Substitutions in a minibinder against a Leptonema Hpt domain protein

The target was an Hpt domain protein from Leptonema, possibly a single domain of a longer chain.

Target sequence: MSRIRLEVSKELEDIMPLFLDTVSKNISSIHDALQSGDFETVRTLGHRMKGAGGGYGFDRVTELGREIEIAAKESNAARCRSLNEELSQLMANTDIVFVDKPL

Starting binder, 81 residues: QKISREQVEAIIREAIEEFKKLPKSDKINKLIDYFLDLEDDVDEMDDDELRELFNETRRVLSWVLRIRRRREKKKKKKKRR

Predicted complex (target, then binder):
Amino acid sequence: MSRIRLEVSKELEDIMPLFLDTVSKNISSIHDALQSGDFETVRTLGHRMKGAGGGYGFDRVTELGREIEIAAKESNAARCRSLNEELSQLMANTDIVFVDKPL
Amino acid sequence: QKISREQVEAIIREAIEEFKKLPKSDKINKLIDYFLDLEDDVDEMDDDELRELFNETRRVLSWVLRIRRRREKKKKKKKRR
Repeated sequence: MSRIRLEVSKELEDIMPLFLDTVSKNISSIHDALQSGDFETVRTLGHRMKGAGGGYGFDRVTELGREIEIAAKESNAARCRSLNEELSQLMANTDIVFVDKPL
Repeated sequence: QKISREQVEAIIREAIEEFKKLPKSDKINKLIDYFLDLEDDVDEMDDDELRELFNETRRVLSWVLRIRRRREKKKKKKKRR
């Protein structure tokens, strides 16, 4: 997976560690929920991931959250696992750059 | 420490009211939507989830207040110059 540059307003800099921690915890929680077949939890966490991505302007997190939510509604564990792994790889390969622009 | 649903709802409402005092932007509107969606989920949350959401919202509220303070300082500097 190639490196991705995400430009973020400097005004978000103070709160970005919270966003990154939230995404990381959600990825782990989705993994655990899939091991127990808890698709309602996976759906909820996918929905929350979609919202978090939108709030911080990380469009790919939003897209992956949406796809996870859809796959969870279909009880498609293999798809959910694949999407959650893609989300994990996205976070590991994204460089966040804070730029001087308004929210 | 156990955090009640009422406490979580109250701090979310406070954060949203502070967001509304910032200049309107797509990002601010999406952050408002994010917390509104989380507030809708509060009734389904267990004690750990409530604690996590309370702490997340508290940090976001602190951030909003700092952003507002920075903007107020900029306005004072412009008036003096």

The site was mostly helical. On the target it included a nonpolar stretch (L12, I15, L18) beside acidic E11 and D14, a glycine-rich patch (G51, A52, G54, G55, Y56), basic K25 and R48, and the terminal L103. The binder faced it with its second and third helices. All structures and binding outcomes here were computed, and none was measured. Each step was compared with the current lead, initially the starting binder.

Step 1 was R59F, in the binder's third helix, where the arginine lay against target L18. Predicted affinity was about the same, and the lead was kept. The phenylalanine touched both I15 and L18, but the added nonpolar contact brought no evident benefit.

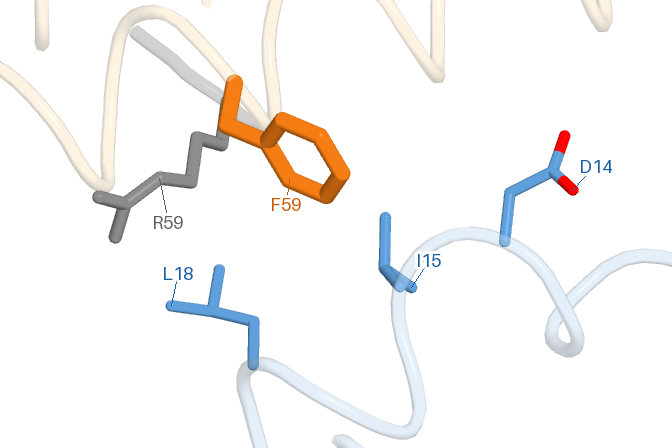
R59F near target D14, I15 and L18, with the old side chain gray, the new one orange and target residues blue. These views use one predicted model apiece and draw its polar contacts as dashes; the description keeps to bonds found in a majority of the models.

Step 2, W63H, replaced a third-helix tryptophan that packed against target E11, L12, I15 and L103 and hydrogen-bonded to the E11 backbone. This was predicted to be severely damaging, and no reliable bound arrangement emerged. The smaller, more polar histidine probably could not cover the same nonpolar surface.

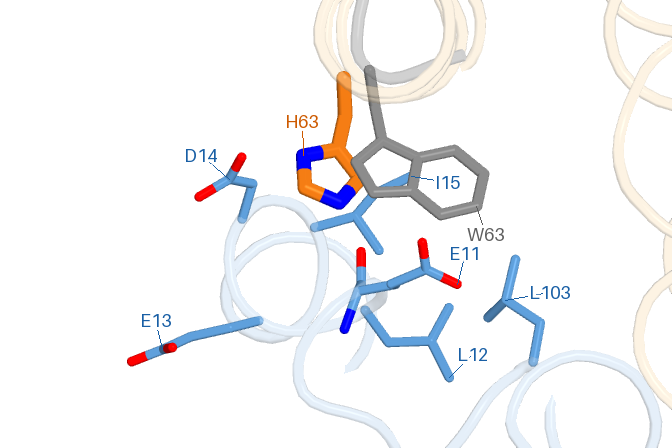
W63H, overlaid on the earlier design's pose, with target E11, L12, I15 and L103.

In step 3, D41I changed a second-helix aspartate that formed a salt bridge with target R48. The variant was far less likely to bind, by the model, and could not be placed with confidence. Isoleucine offers arginine no polar partner, which may explain the loss.

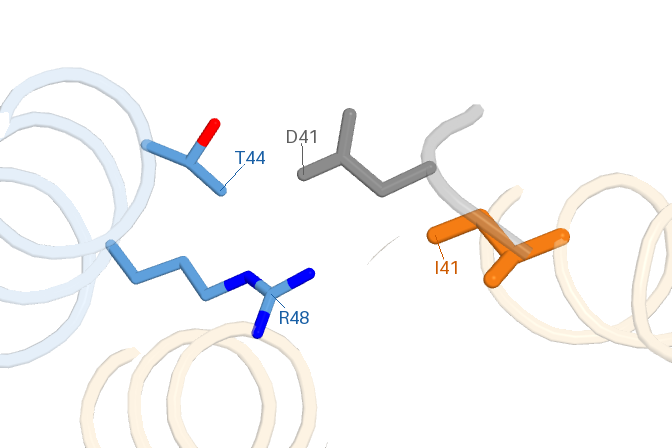
D41I, overlaid on the earlier design's pose, with target T44 and R48.

Step 4 tested E56L in the third helix, where the glutamate rested on target L18. Predicted affinity was much lower, and the binding geometry was uncertain. Leucine might seem a natural neighbor for L18, so that contact did not explain the result.

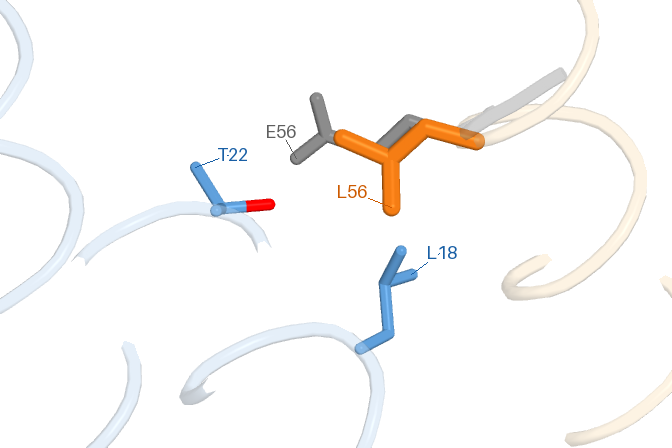
E56L, overlaid on the earlier design's pose, with target L18 and T22.

Step 5 was S25A, at a binder loop serine that only grazed target L103. It was computed to be strongly unfavorable, yielding no dependable complex. So faint a contact could not account for this, though the hydroxyl may have helped shape the loop.

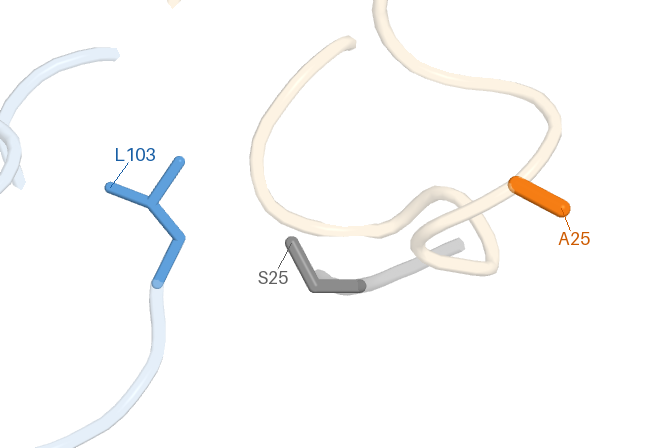
S25A, overlaid on the earlier design's pose, with target L103.

Step 6, E56D, shortened the glutamate lying against target L18. Predicted affinity was higher, and this became the current lead. The aspartate still touched L18. Binder Y34 gained contact with target R48, while binder E49 lost its salt bridge to R48 and binder K27 left target Y56. Together with E56L, this suggested that a short acidic side chain suited the position, for reasons the contacts left unclear.

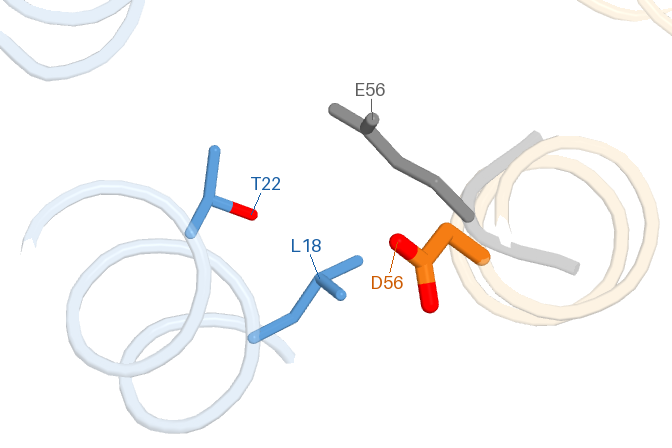
E56D with target L18 and T22.

Step 7 was R59V, at an arginine that now only brushed target I15 and L18. It was predicted to be tolerated, with no clear gain, and was not kept. The valine packed against L18, while binder I67 lost contact with target E11. The two changes may have offset each other.

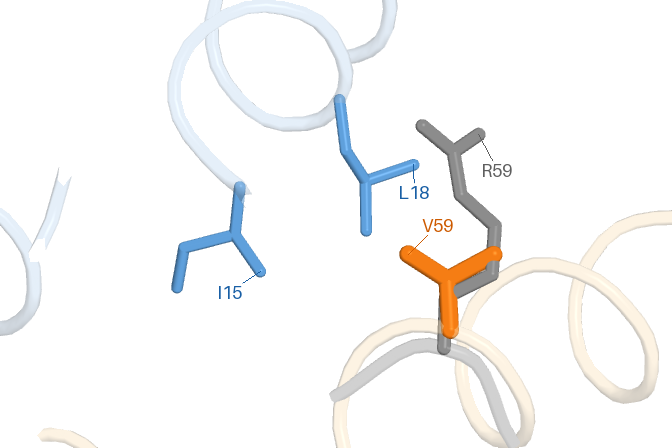
R59V with target I15 and L18.

In step 8, D41V replaced the aspartate that lay against target R48 and paired with its charge. Predicted affinity was far lower, and no trustworthy placement was found. Like isoleucine, valine is nonpolar and branches close to the backbone, which probably suited neither R48 nor the binder's helix.

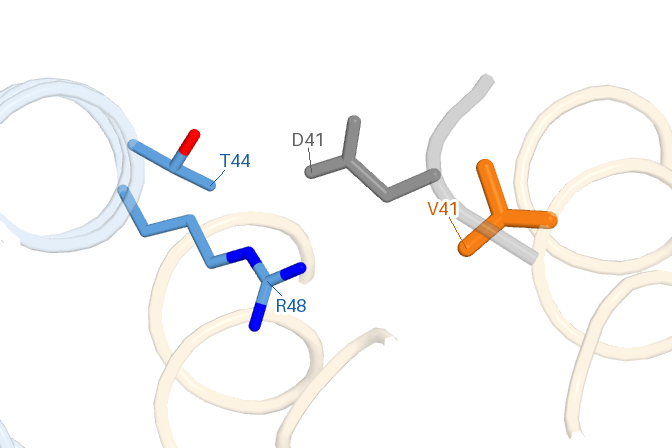
D41V, overlaid on the earlier design's pose, with target T44 and R48.

Step 9, Y34L, changed a second-helix tyrosine that packed against target R48, G51 and A52. The model made this variant much less likely to bind and gave it no settled position. Glycine and alanine leave a shallow surface that a flat ring can cover, and leucine presumably fitted it poorly.

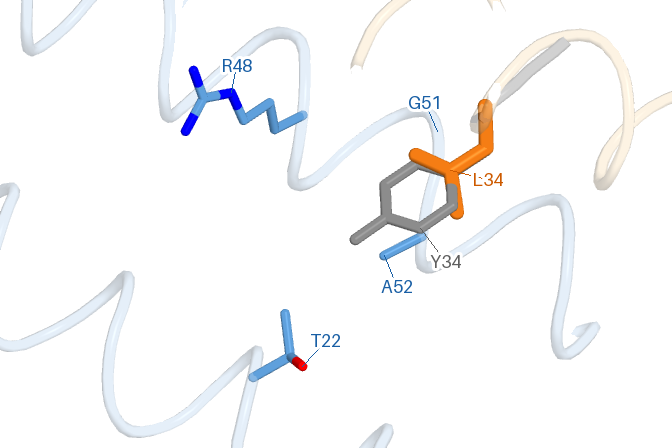
Y34L, overlaid on the earlier design's pose, with target T22, R48, G51 and A52.

Step 10 was D41Q, again at the aspartate paired with target R48. The substitution was computed to be favorable and joined E56D in the current lead. The glutamine packed against R48 and hydrogen-bonded to it. Binder E49 regained its salt bridge to R48, while Y34 lost contact with that arginine. A neutral amide may have satisfied R48 while leaving its charge available to E49.

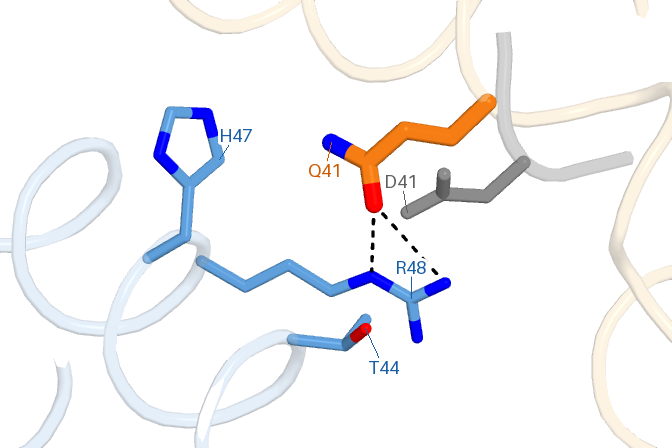
D41Q with target T44, H47 and R48.

Step 11, L31Q, replaced a second-helix leucine touching target G55 and Y56. It was predicted to be advantageous and was carried forward with E56D and D41Q. The glutamine no longer packed against Y56, but stayed on G55 and hydrogen-bonded to its backbone. Glycine leaves the main chain accessible, which probably favored a polar partner.

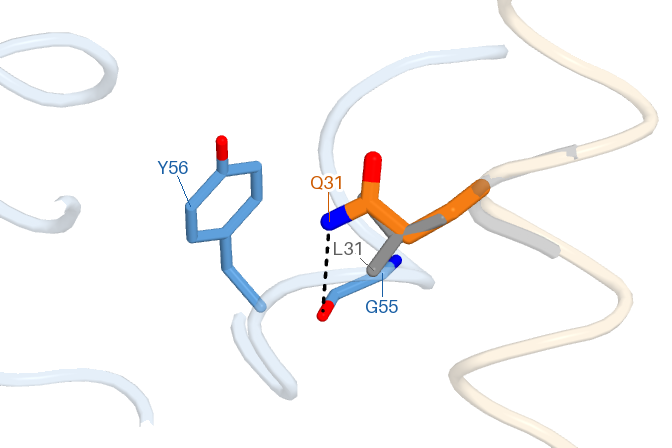
L31Q with target G55 and Y56.

Step 12 repeated S25A on the current lead, in which the serine hydrogen-bonded to the backbone of target L103. Predicted affinity was essentially unchanged, and the serine was retained. Alanine lost the bond and made only glancing contact with L103. The contrast with step 5 suggested that the improved interface depended less on this loop.

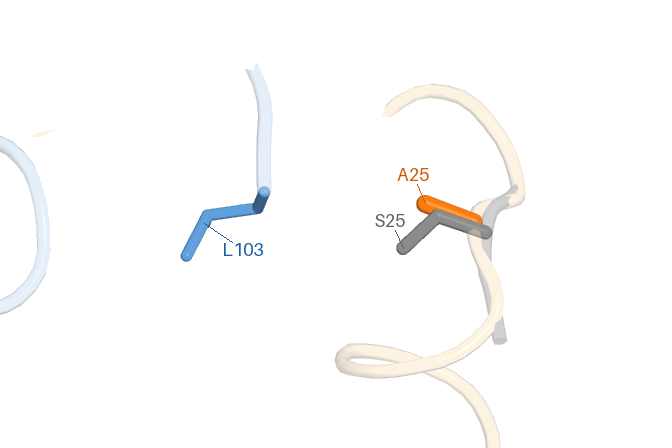
S25A with target L103.

In step 13, E49I replaced the third-helix glutamate that formed a salt bridge with target R48. This was computed to be unfavorable. The isoleucine made no lasting target contact, binder Q31 lost its hydrogen bond to G55, and binder K27 shifted from target L103 to Y56. Losing the charge pair was the likeliest cause, although the distant changes may have contributed.

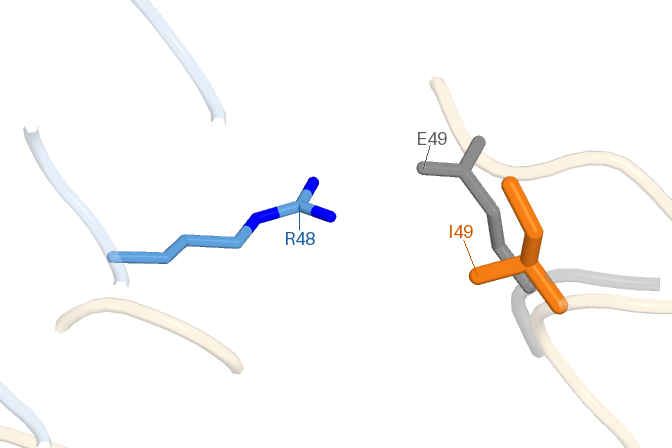
E49I with target R48.

Step 14 was D26K, at a second-helix aspartate with no consistent target contact. The variant was about as likely to bind, by the model, and the lead stood. The lysine also stayed clear of the target, probably explaining why the charge reversal mattered little.

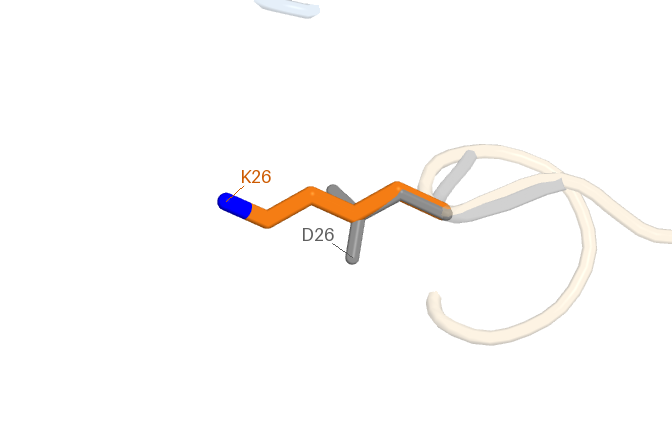
D26K, with no target residue close enough to be drawn.

Step 15 returned to R59V, with the arginine now packed against target L18. Predicted affinity was lower. Valine kept that contact and binder W63 gained packing against target E11, but the Q31 bond to G55 and the K27 contact with L103 disappeared. Since valine had been tolerated in step 7, the cost may have come from disturbing the fit of this particular lead.

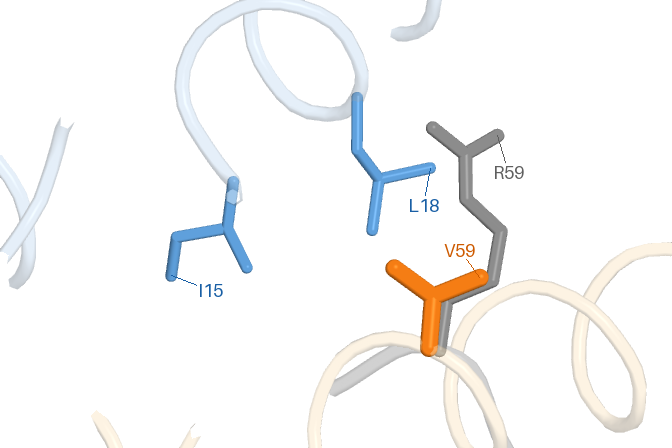
R59V with target I15 and L18.

Step 16, Q41M, replaced the glutamine hydrogen-bonded to target R48. It was predicted to be damaging. The methionine packed against H47 and R48 without that bond. Binder Q31 also lost its bond to G55, while K27 gained contact with Y56. Packing apparently could not replace a polar partner for R48, though the flexible methionine, unlike isoleucine and valine in earlier leads, still allowed a defined complex.

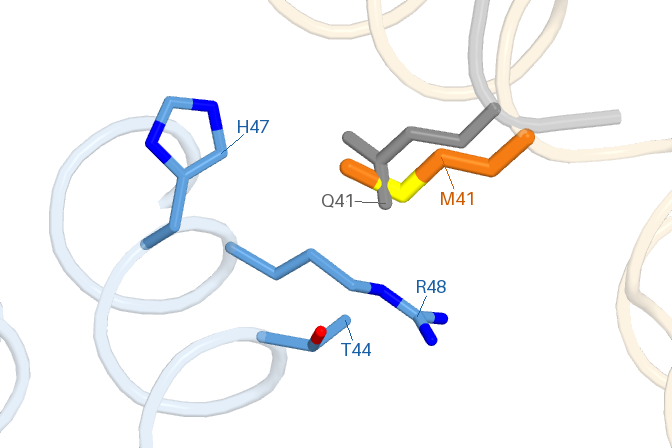
Q41M with target T44, H47 and R48.

Step 17 was M45I, at a binder loop methionine in marginal contact with target R48. The variant was less likely to bind, by the model. Isoleucine touched R48 just as lightly, but the E49 salt bridge to R48 was lost, while binder K27 gained contact with Y56. The branched side chain may have shifted the loop and the nearby E49.

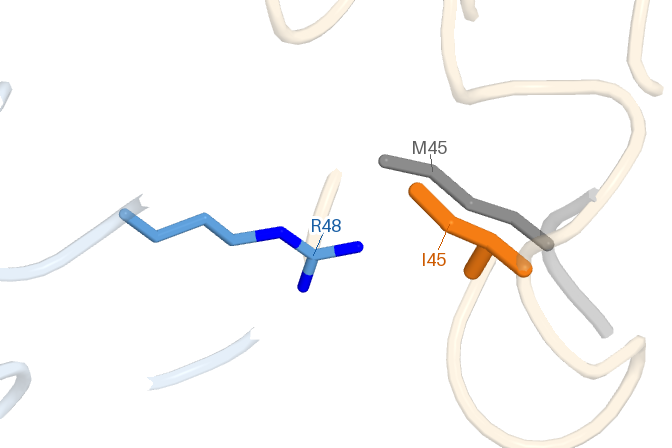
M45I with target R48.

The best design was the lead from step 11, carrying L31Q, D41Q and E56D. Its predicted affinity was far higher than that of the starting binder, and its interface was modelled with confidence.

Final binder: QKISREQVEAIIREAIEEFKKLPKSDKINKQIDYFLDLEDQVDEMDDDELRELFNDTRRVLSWVLRIRRRREKKKKKKKRR

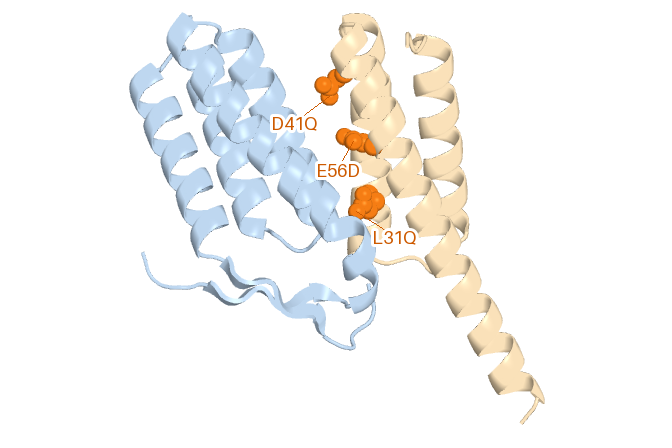
The whole final complex, with the target pale blue, the binder pale orange and side chains that differ from the start as orange spheres.

Overall, the predictions favored aromatic anchors with well-placed polar partners around them. Binder W63 covered target L12, I15 and L103 and bonded to the E11 backbone, while binder Y34 lay over G51 and A52. Smaller replacements at either position were computed to be very costly. Target R48 was best served by a hydrogen-bonding glutamine at binder position 41 and an acidic residue at 49. The target's G55 backbone favored glutamine over leucine at binder position 31, and aspartate was the best residue tried at 56, beside target L18.

The final model also paired binder R66 and R70 with target D14, R71 with E11, E52 with K25, and D37 with H47, though no substitution tested these. Binder position 26 accepted either charge, whereas tolerance at 25 and 59 depended on the rest of the design. The predictions argued against nonpolar residues at binder positions 41, 49 and 56, against isoleucine at 45, and against trading hydrogen bonds or salt bridges around R48 for nonpolar packing.